# Fitting a nanobody to a helix-turn-helix protein

How can a binder cover a surface that is both charged and oily? Our target, a helix-turn-helix type 11 domain-containing protein from Candidatus Woesearchaeota, presents helices and strands where arginines and lysines mingle with hydrophobic side chains. Burying the oily parts is favorable, but stripping water from nearby charges has a cost. Every statement about binding here rests on computed structures, with nothing measured.

The target sequence is: MGQRDIIDFLKRSRSKWFNASEIASKLNLSVGSVLACLRRLRKSKLIDFRSQMTKAGMVYKNVFVYKFRKPK

The starting nanobody is: QVQLQESGGGLVQAGGSLRLSCTYSGQTSSIQFLGWFRQAPGKERETVATIIVGEGIIQYADAVKGRFTISRDNAKDTVYLEMNSLKPEDTAVYYCASSPNIDYAVIEFNWGQGTQVTVSS

Modelled complex:
């Protein structure tokens, strides 16, 4: 489960960045499962990721967003 | 708990350069994420550059790619931001931040107090 489904989802929308909650919702998976797979994909350098700031009241929080990594 | 202290800000002419330093202390072995962020007057805080400790993965905001360089000196517990070809739109308070975890969906940062960078035309 998991890793291939996430890669294929990101490939279908390769111009967009997604957070883990969005991926989980689209694939009907738990956020925890998605985060575990994203960690493996990130460490294997199969996806791009970056920090995205979000604001809740007066507090700035980090959310990582993920995108299909184009081959060189 | 991690404490962060920025330094190196100041006034510089457009086209100039500055190097910011951020020294971190405390439970520094727990740090998995370090980054530089900035906030201009009347604007939201935004990401400038980040580094994933361990993997050494570095990311830059599009607006600073090719002009700014983030680096880390493990021996000195310091992260740097080398800023070249500065523009007036780079004027902001620059913040250093750390996080002990990158595997959660939403994480609060440990923030420094900020250093002012002002770029005059």
């Amino acid at each position: 489960m998991g890793q291939r489904d996430i890669i294929d989802f990101l490939k279908r929308s390769r111009s967009k960045w997604f957070n883990a909650s969005e991926i989980a919702s689209k694939l009907n998976l738990s956020v925890g499962s998605v985060l575990a797979c994203l960690r493996r994909l990130r460490k294997s350098k199969l996806i791009d990721f970056r920090s995205q700031m979000t604001k809740a009241g007066m507090v700035y929080k980090n959310v990582f967003v993920y995108k299909f990594r184009k081959p060189k | 708990q991690v404490q962060l202290q920025e330094s190196g800000g100041g006034l510089v002419q457009a086209g100039g350069s500055l190097r910011l330093s951020c020294t971190y202390s405390g439970q520094t072995s727990s740090i998995q994420f370090l980054g530089w962020f900035r906030q201009a007057p009347g604007k939201e805080r935004e990401t400038v550059a980040t580094i994933i400790v361990g993997e050494g993965i570095i990311q830059y905001a599009d607006a600073v790619k090719g002009r700014f360089t983030i680096s880390r000196d493990n021996a000195k517990d310091t992260v740097y931001l080398e800023m070249n070809s500065l523009k007036p739109e780079d004027t902001a308070v620059y913040y250093c931040a750390s996080s002990p975890n990158i595997d959660y969906a939403v994480i609060e940062f440990n923030w420094g107090q900020g250093t002012q960078v002002t770029v005059s035309s």

Residues are numbered sequentially along each chain, without an antibody numbering scheme. Mutations are always in the binder, and each trial is compared with the best design so far, initially the starting nanobody, which cannot be placed reliably on the target.

## The CDR3 loop

What happens with D to E at position 103 and F to G at position 109? The pair makes no appreciable difference in silico. An acid grows longer and an aromatic ring disappears, but the binder's placement stays uncertain, leaving no contacts to interpret. The starting design remains.

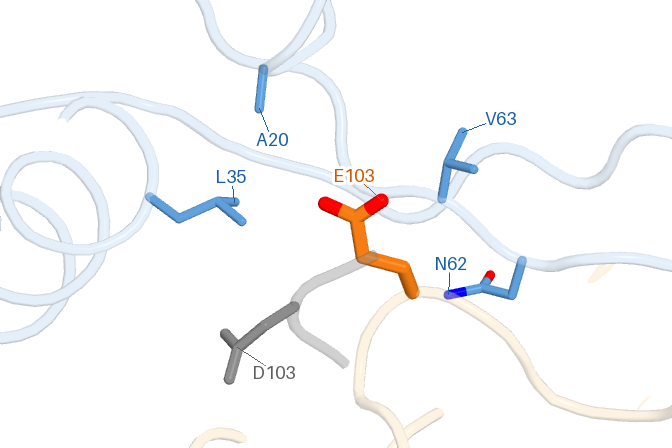
D to E at position 103 near target A20, L35, N62 and V63, with the old binder overlaid on the new pose, the old side chain gray, the new one orange and target residues blue. Here and below, any dashes link polar atoms that lie close in one sampled model; the discussion ignores those that don't recur across predictions.

How does E to D at position 108 fare? It brings a predicted gain and becomes the best design so far. The binder now has a credible pose, in which D108 forms a salt bridge with target K61. The shorter acid may hold its charge more steadily beside that lysine, although there is no dependable earlier structure for comparison.

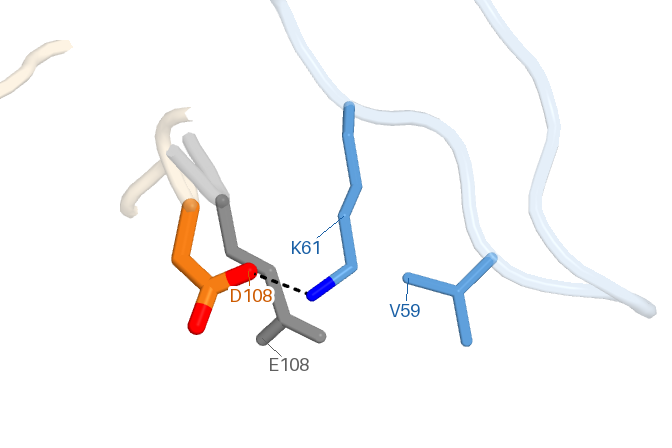
E to D at position 108, with target V59 and K61.

Next, what does I to R at position 102 do? The variant underperforms in silico and is dropped. Binder I102 rests against target R42 and F64, whereas the arginine version has no trustworthy pose. A plausible reason is that it sets one positive charge beside another while giving up a hydrophobic contact.

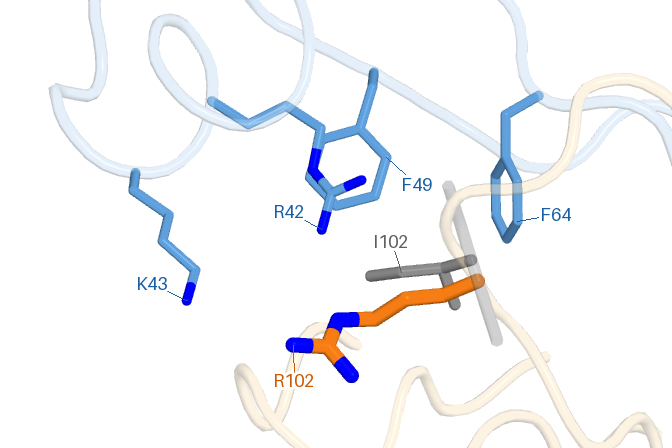
I to R at position 102, with target R42, K43, F49 and F64.

What follows from F to L at position 109? The result is a far better predicted binder, and the mutation is kept. The phenylalanine touches target M53, K61 and N62, while the leucine touches only N62. Elsewhere, binder W111 gains a hydrogen bond to the backbone of target Y60. The smaller side chain may let the neighboring framework settle against the target, which would outweigh the contacts surrendered.

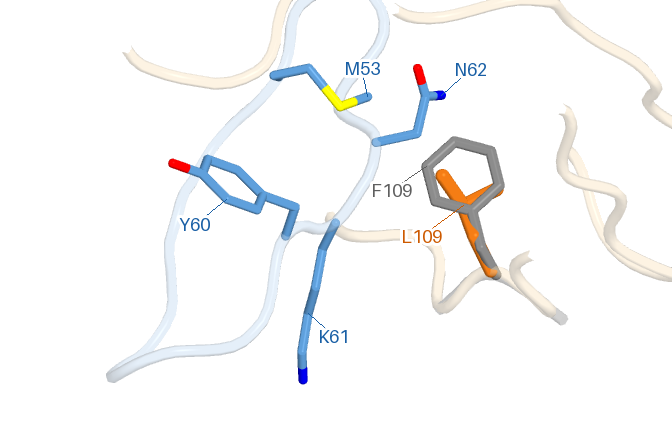
F to L at position 109, with target M53, Y60, K61 and N62.

How about D to Q at position 108? This is a predicted loss, so aspartate stays. Glutamine still lies against target K61, but its neutral amide cannot form the salt bridge. That suggests the charge contributes something that contact alone does not.

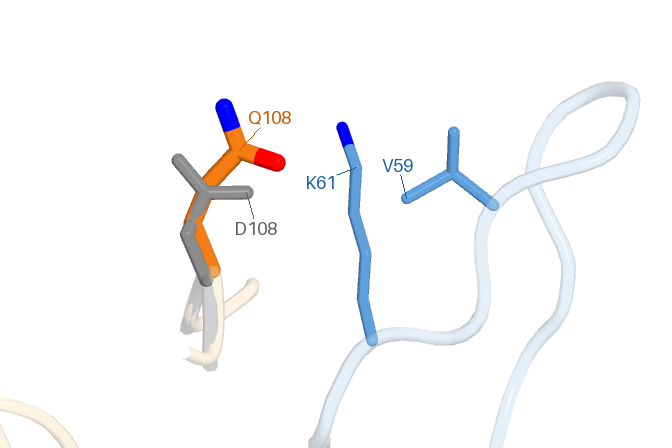
D to Q at position 108, with target V59 and K61.

What comes of Y to K at position 104 together with A to D at position 105? The predicted binding is essentially unchanged, and neither is adopted. Position 104 only grazes target L35 either way. Where alanine brushes target S21, V31, L35, N62 and V63, aspartate rests on A20 and hydrogen bonds to S21 and to the backbone of both A20 and S21. Binder L109 also reaches target K61, but binder V106 leaves target V63. The new bonds may merely repay that loss and the cost of taking an acid out of water.

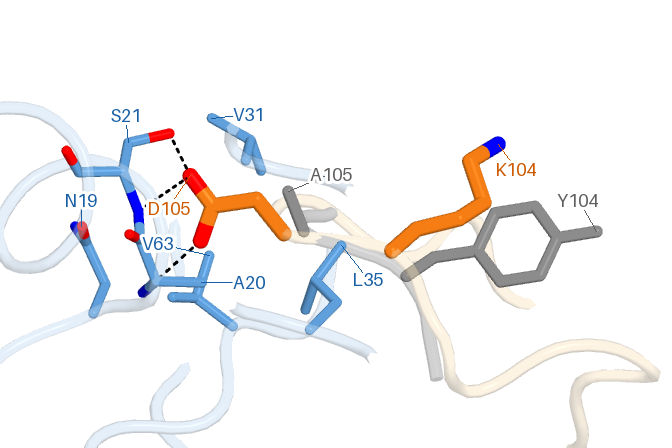
A to D at position 105 and Y to K at position 104, with target N19, A20, S21, V31, L35 and V63.

And L to R at position 109? It is predicted to destabilize the complex severely and is discarded. Leucine's contact with target N62 gives way to a binder that cannot be placed with confidence. Arginine is long and positive, so both crowding and repulsion from nearby target K61 are likely explanations.

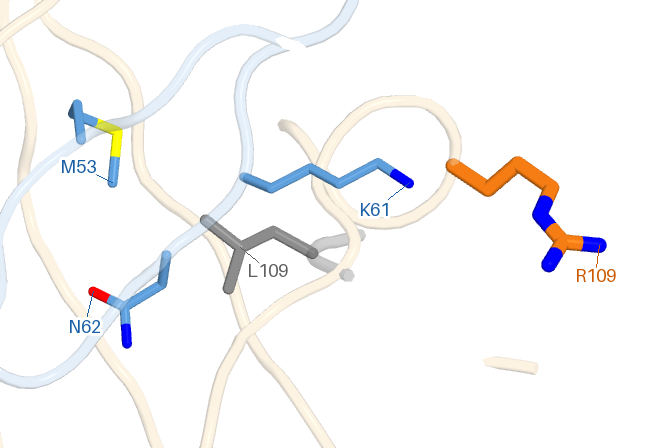
L to R at position 109, overlaid on the earlier design's pose, with target M53, K61 and N62.

## CDR1 and CDR3 at the target's strands

What is the effect of F to W at position 33, in CDR1, with D to E at position 108? The combination is a poorer predicted binder and is set aside. Tryptophan keeps phenylalanine's contacts with target N62 and F64 and adds S51, while glutamate preserves the salt bridge to target K61. Binder Q59 gains contact with target F49, but binder I52 loses target F64. The larger ring may displace its neighbor, or the longer acid may fit less well; this trial cannot separate them.

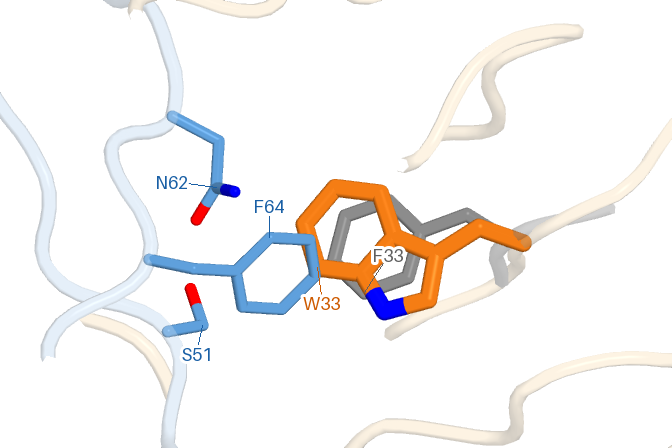
F to W at position 33, with target S51, N62 and F64.

What does F to D at position 33 do alone? It causes a large predicted loss, and phenylalanine stays. The ring lies against target N62 and F64, but with aspartate no reliable pose emerges. A small, charged group is probably a poor cover for the hydrophobic surface of target F64.

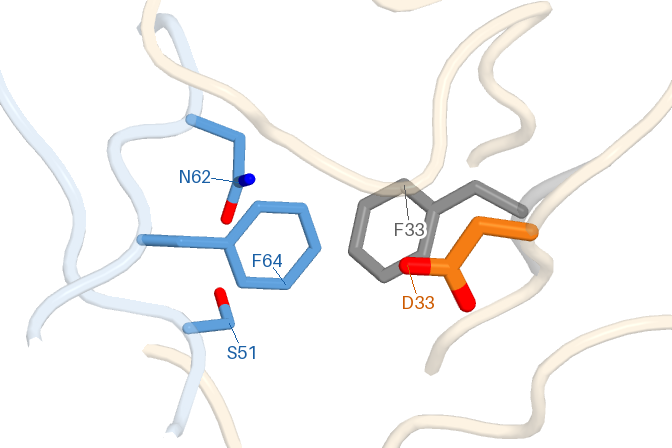
F to D at position 33, overlaid on the earlier design's pose, with target S51, N62 and F64.

How does the complex respond to V to I at position 106 and D to W at position 108? The variant underperforms badly in silico and goes no further. Beforehand, valine touches target K61 and V63 and aspartate pairs with K61; afterwards, the placement is uncertain. Tryptophan cannot supply that salt bridge, though added bulk at either position could also be responsible.

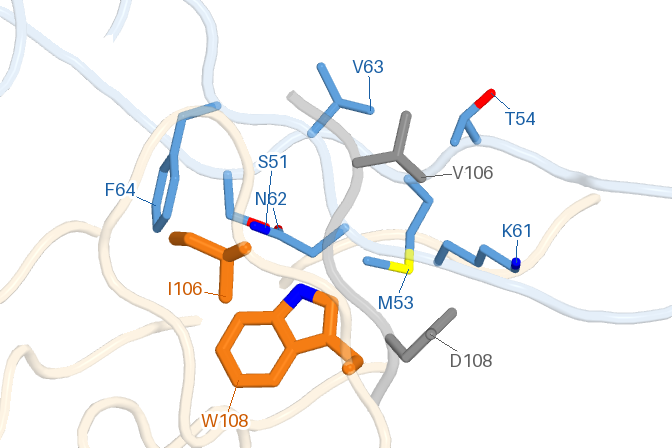
V to I at position 106 and D to W at position 108, overlaid on the earlier design's pose, with target S51, M53, T54, K61, N62, V63 and F64.

What about Y to W at position 104 with V to Y at position 106? Together they make a much poorer predicted binder, and neither is retained. Position 104 moves from skimming target L35 to lying against R42, F49 and F64, with a backbone hydrogen bond to Y66. Position 106 trades target K61 for T54 while keeping V63.

The effects spread: binder E55 gains a salt bridge with target K43, and binder Q59 meets target F49 and R50. In the framework, however, E44 loses target Y60, and T47 loses its contact and hydrogen bond with target S51. The larger rings seem to rearrange the interface at the framework's expense.

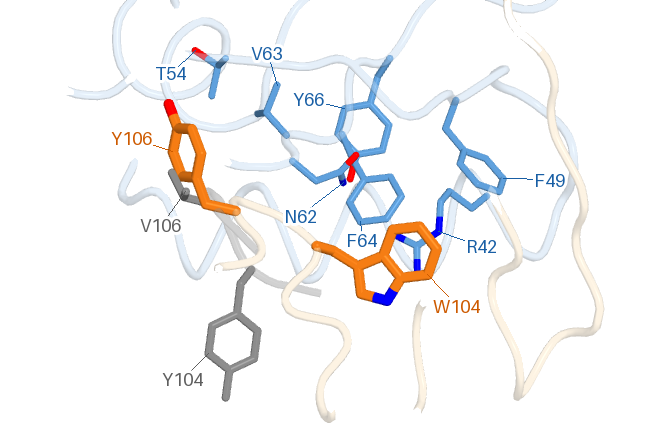
V to Y at position 106 and Y to W at position 104, with target R42, F49, T54, N62, V63, F64 and Y66.

## CDR2 and the neighboring loops

Where does E to Q at position 55, in CDR2, lead? The computed outcome is about level, so glutamate remains. Glutamine keeps the contact with target K43 but gives up the salt bridge with target R42. That pairing apparently adds little, perhaps because water competes well for both charges.

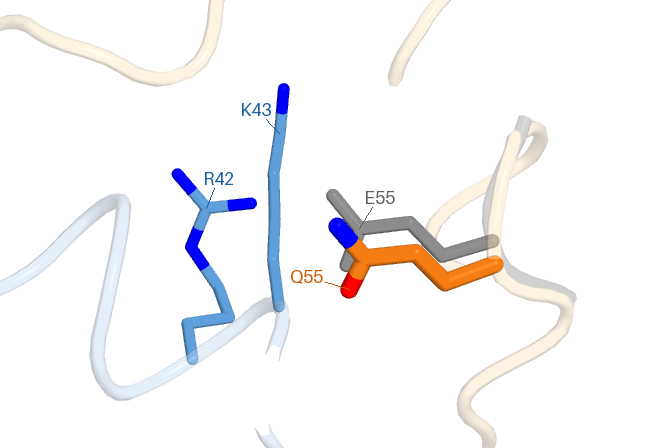
E to Q at position 55, with target R42 and K43.

And E to D at position 55? It performs much the same in silico and is not taken forward. Aspartate makes the opposite trade, keeping the bridge to target R42 and losing touch with K43. Either interaction seems dispensable, at least while the other remains.

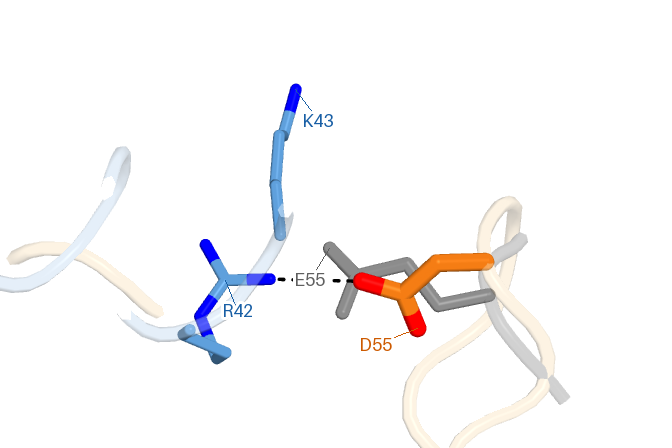
E to D at position 55, with target R42 and K43.

What happens when I to P at position 52 accompanies Y to D at position 104? The pair is predicted to destabilize the complex greatly and is rejected. Isoleucine covers target F49 and F64, and tyrosine lightly touches target L35, but the variant has no dependable pose. Proline could distort CDR2 and uncover those rings, though the new acid may share the blame.

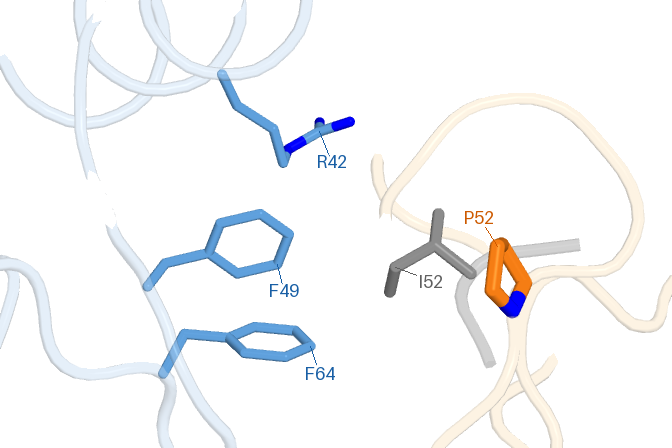
I to P at position 52, overlaid on the earlier design's pose, with target R42, F49 and F64.

How does Y to F at position 104 compare? It underperforms in silico and is left behind. With only a hydroxyl removed, the residue leaves its faint contact with target L35 for R42, F49 and F64, and forms a backbone hydrogen bond to Y66, as tryptophan does. The contacts alone do not explain the loss. One possibility is that a more hydrophobic ring competes for surface that binder I52 and I102 otherwise cover.

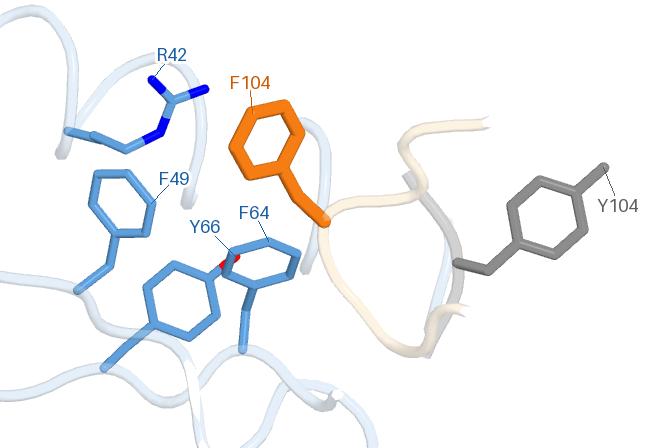
Y to F at position 104, with the old binder overlaid on the new pose, beside target R42, F49, F64 and Y66.

What results from T to I at position 50 with Y to K at position 104? The pair is predicted to stabilize the complex, and both mutations enter the best design so far. Threonine hardly reaches target S51, whereas isoleucine sits against both S51 and F64. Lysine, like tyrosine, just skims target L35. Binder Q59 also gains contact with target F49, and binder L109 with target K61. Fuller hydrophobic cover of F64 is an appealing explanation, but neither mutation is tested alone.

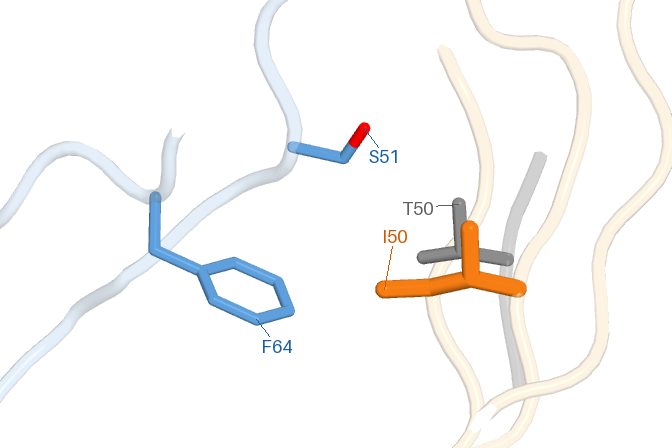
T to I at position 50, with target S51 and F64.

What do F to I at position 33 and I to L at position 107 bring? They bring a predicted loss and are not kept. Position 33 retains target F64 but no longer reaches N62. Leucine at 107 preserves the contacts with both, along with the hydrogen bond between its backbone and that of target N62. Binder I50 loses target S51, and binder D108 no longer nestles against target K61. The swaps seem to loosen the fit, though their shares are unknown.

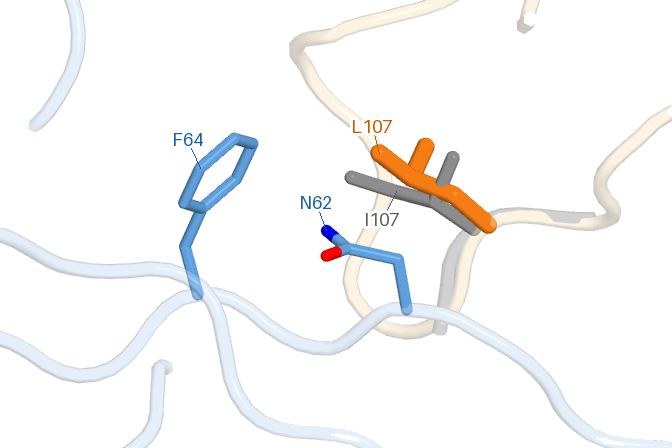
I to L at position 107, with target N62 and F64.

What is the outcome of E to Y at position 55? The variant is a far poorer predicted binder, so glutamate stays. Tyrosine touches target K43 without bridging to R42, but so does the harmless glutamine, so the missing charge is unlikely to be the whole reason. Binder R45 loses its backbone hydrogen bond to target Y60, binder I102 leaves target R42, and binder D108 loses close packing with target K61. The bulky ring probably shifts the binder as a whole.

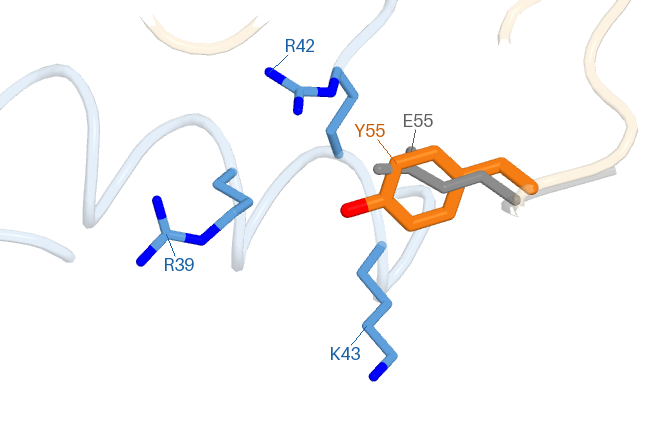
E to Y at position 55, with target R39, R42 and K43.

## The whole interface

The best design overall carries E to D at position 108, F to L at position 109, T to I at position 50 and Y to K at position 104. It far outperforms the start in silico and has a confidently predicted interface.

Its sequence is: QVQLQESGGGLVQAGGSLRLSCTYSGQTSSIQFLGWFRQAPGKERETVAIIIVGEGIIQYADAVKGRFTISRDNAKDTVYLEMNSLKPEDTAVYYCASSPNIDKAVIDLNWGQGTQVTVSS

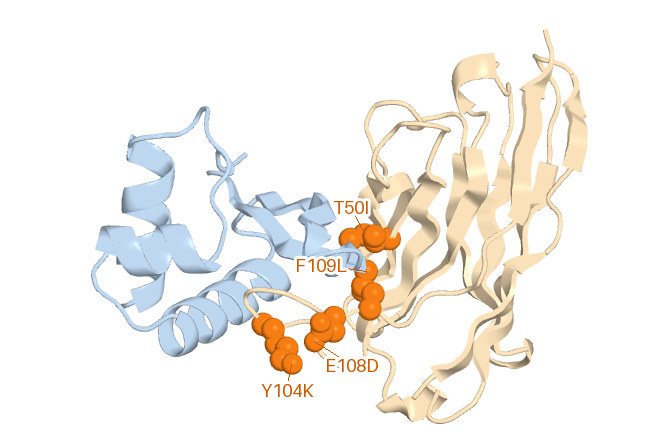
The final complex, with the target pale blue, the binder pale orange and side chains that differ from the start as orange spheres.

So what does this target want? The predictions favor hydrophobic cover for target F49 and F64, supplied by binder F33, I50, I52, I57, I102 and I107. Along the neighboring strand, they favor valine at 106, a backbone hydrogen bond from 107 to target N62, aspartate at 108 for target K61, and a modest hydrophobic side chain such as leucine at 109.

The framework also carries the modelled interface. Binder Q39, E44, R45 and W111 surround target Y60, binder F37 meets target M53, and binder T47 hydrogen bonds to target S51. Binder E44 pairs with target K55, and binder D103 with target R42, though neither pairing is tested alone. Position 55 accepts glutamate, aspartate or glutamine, and position 104 accommodates lysine with little contact.

The predictions argue against arginine at 102 or 109, aspartate at 33, losing the acid at 108, tyrosine at 55 and phenylalanine at 104. Above all, they favor side chains that fit without dislodging their neighbors, since a residue can gain contacts while the complex as a whole fares worse.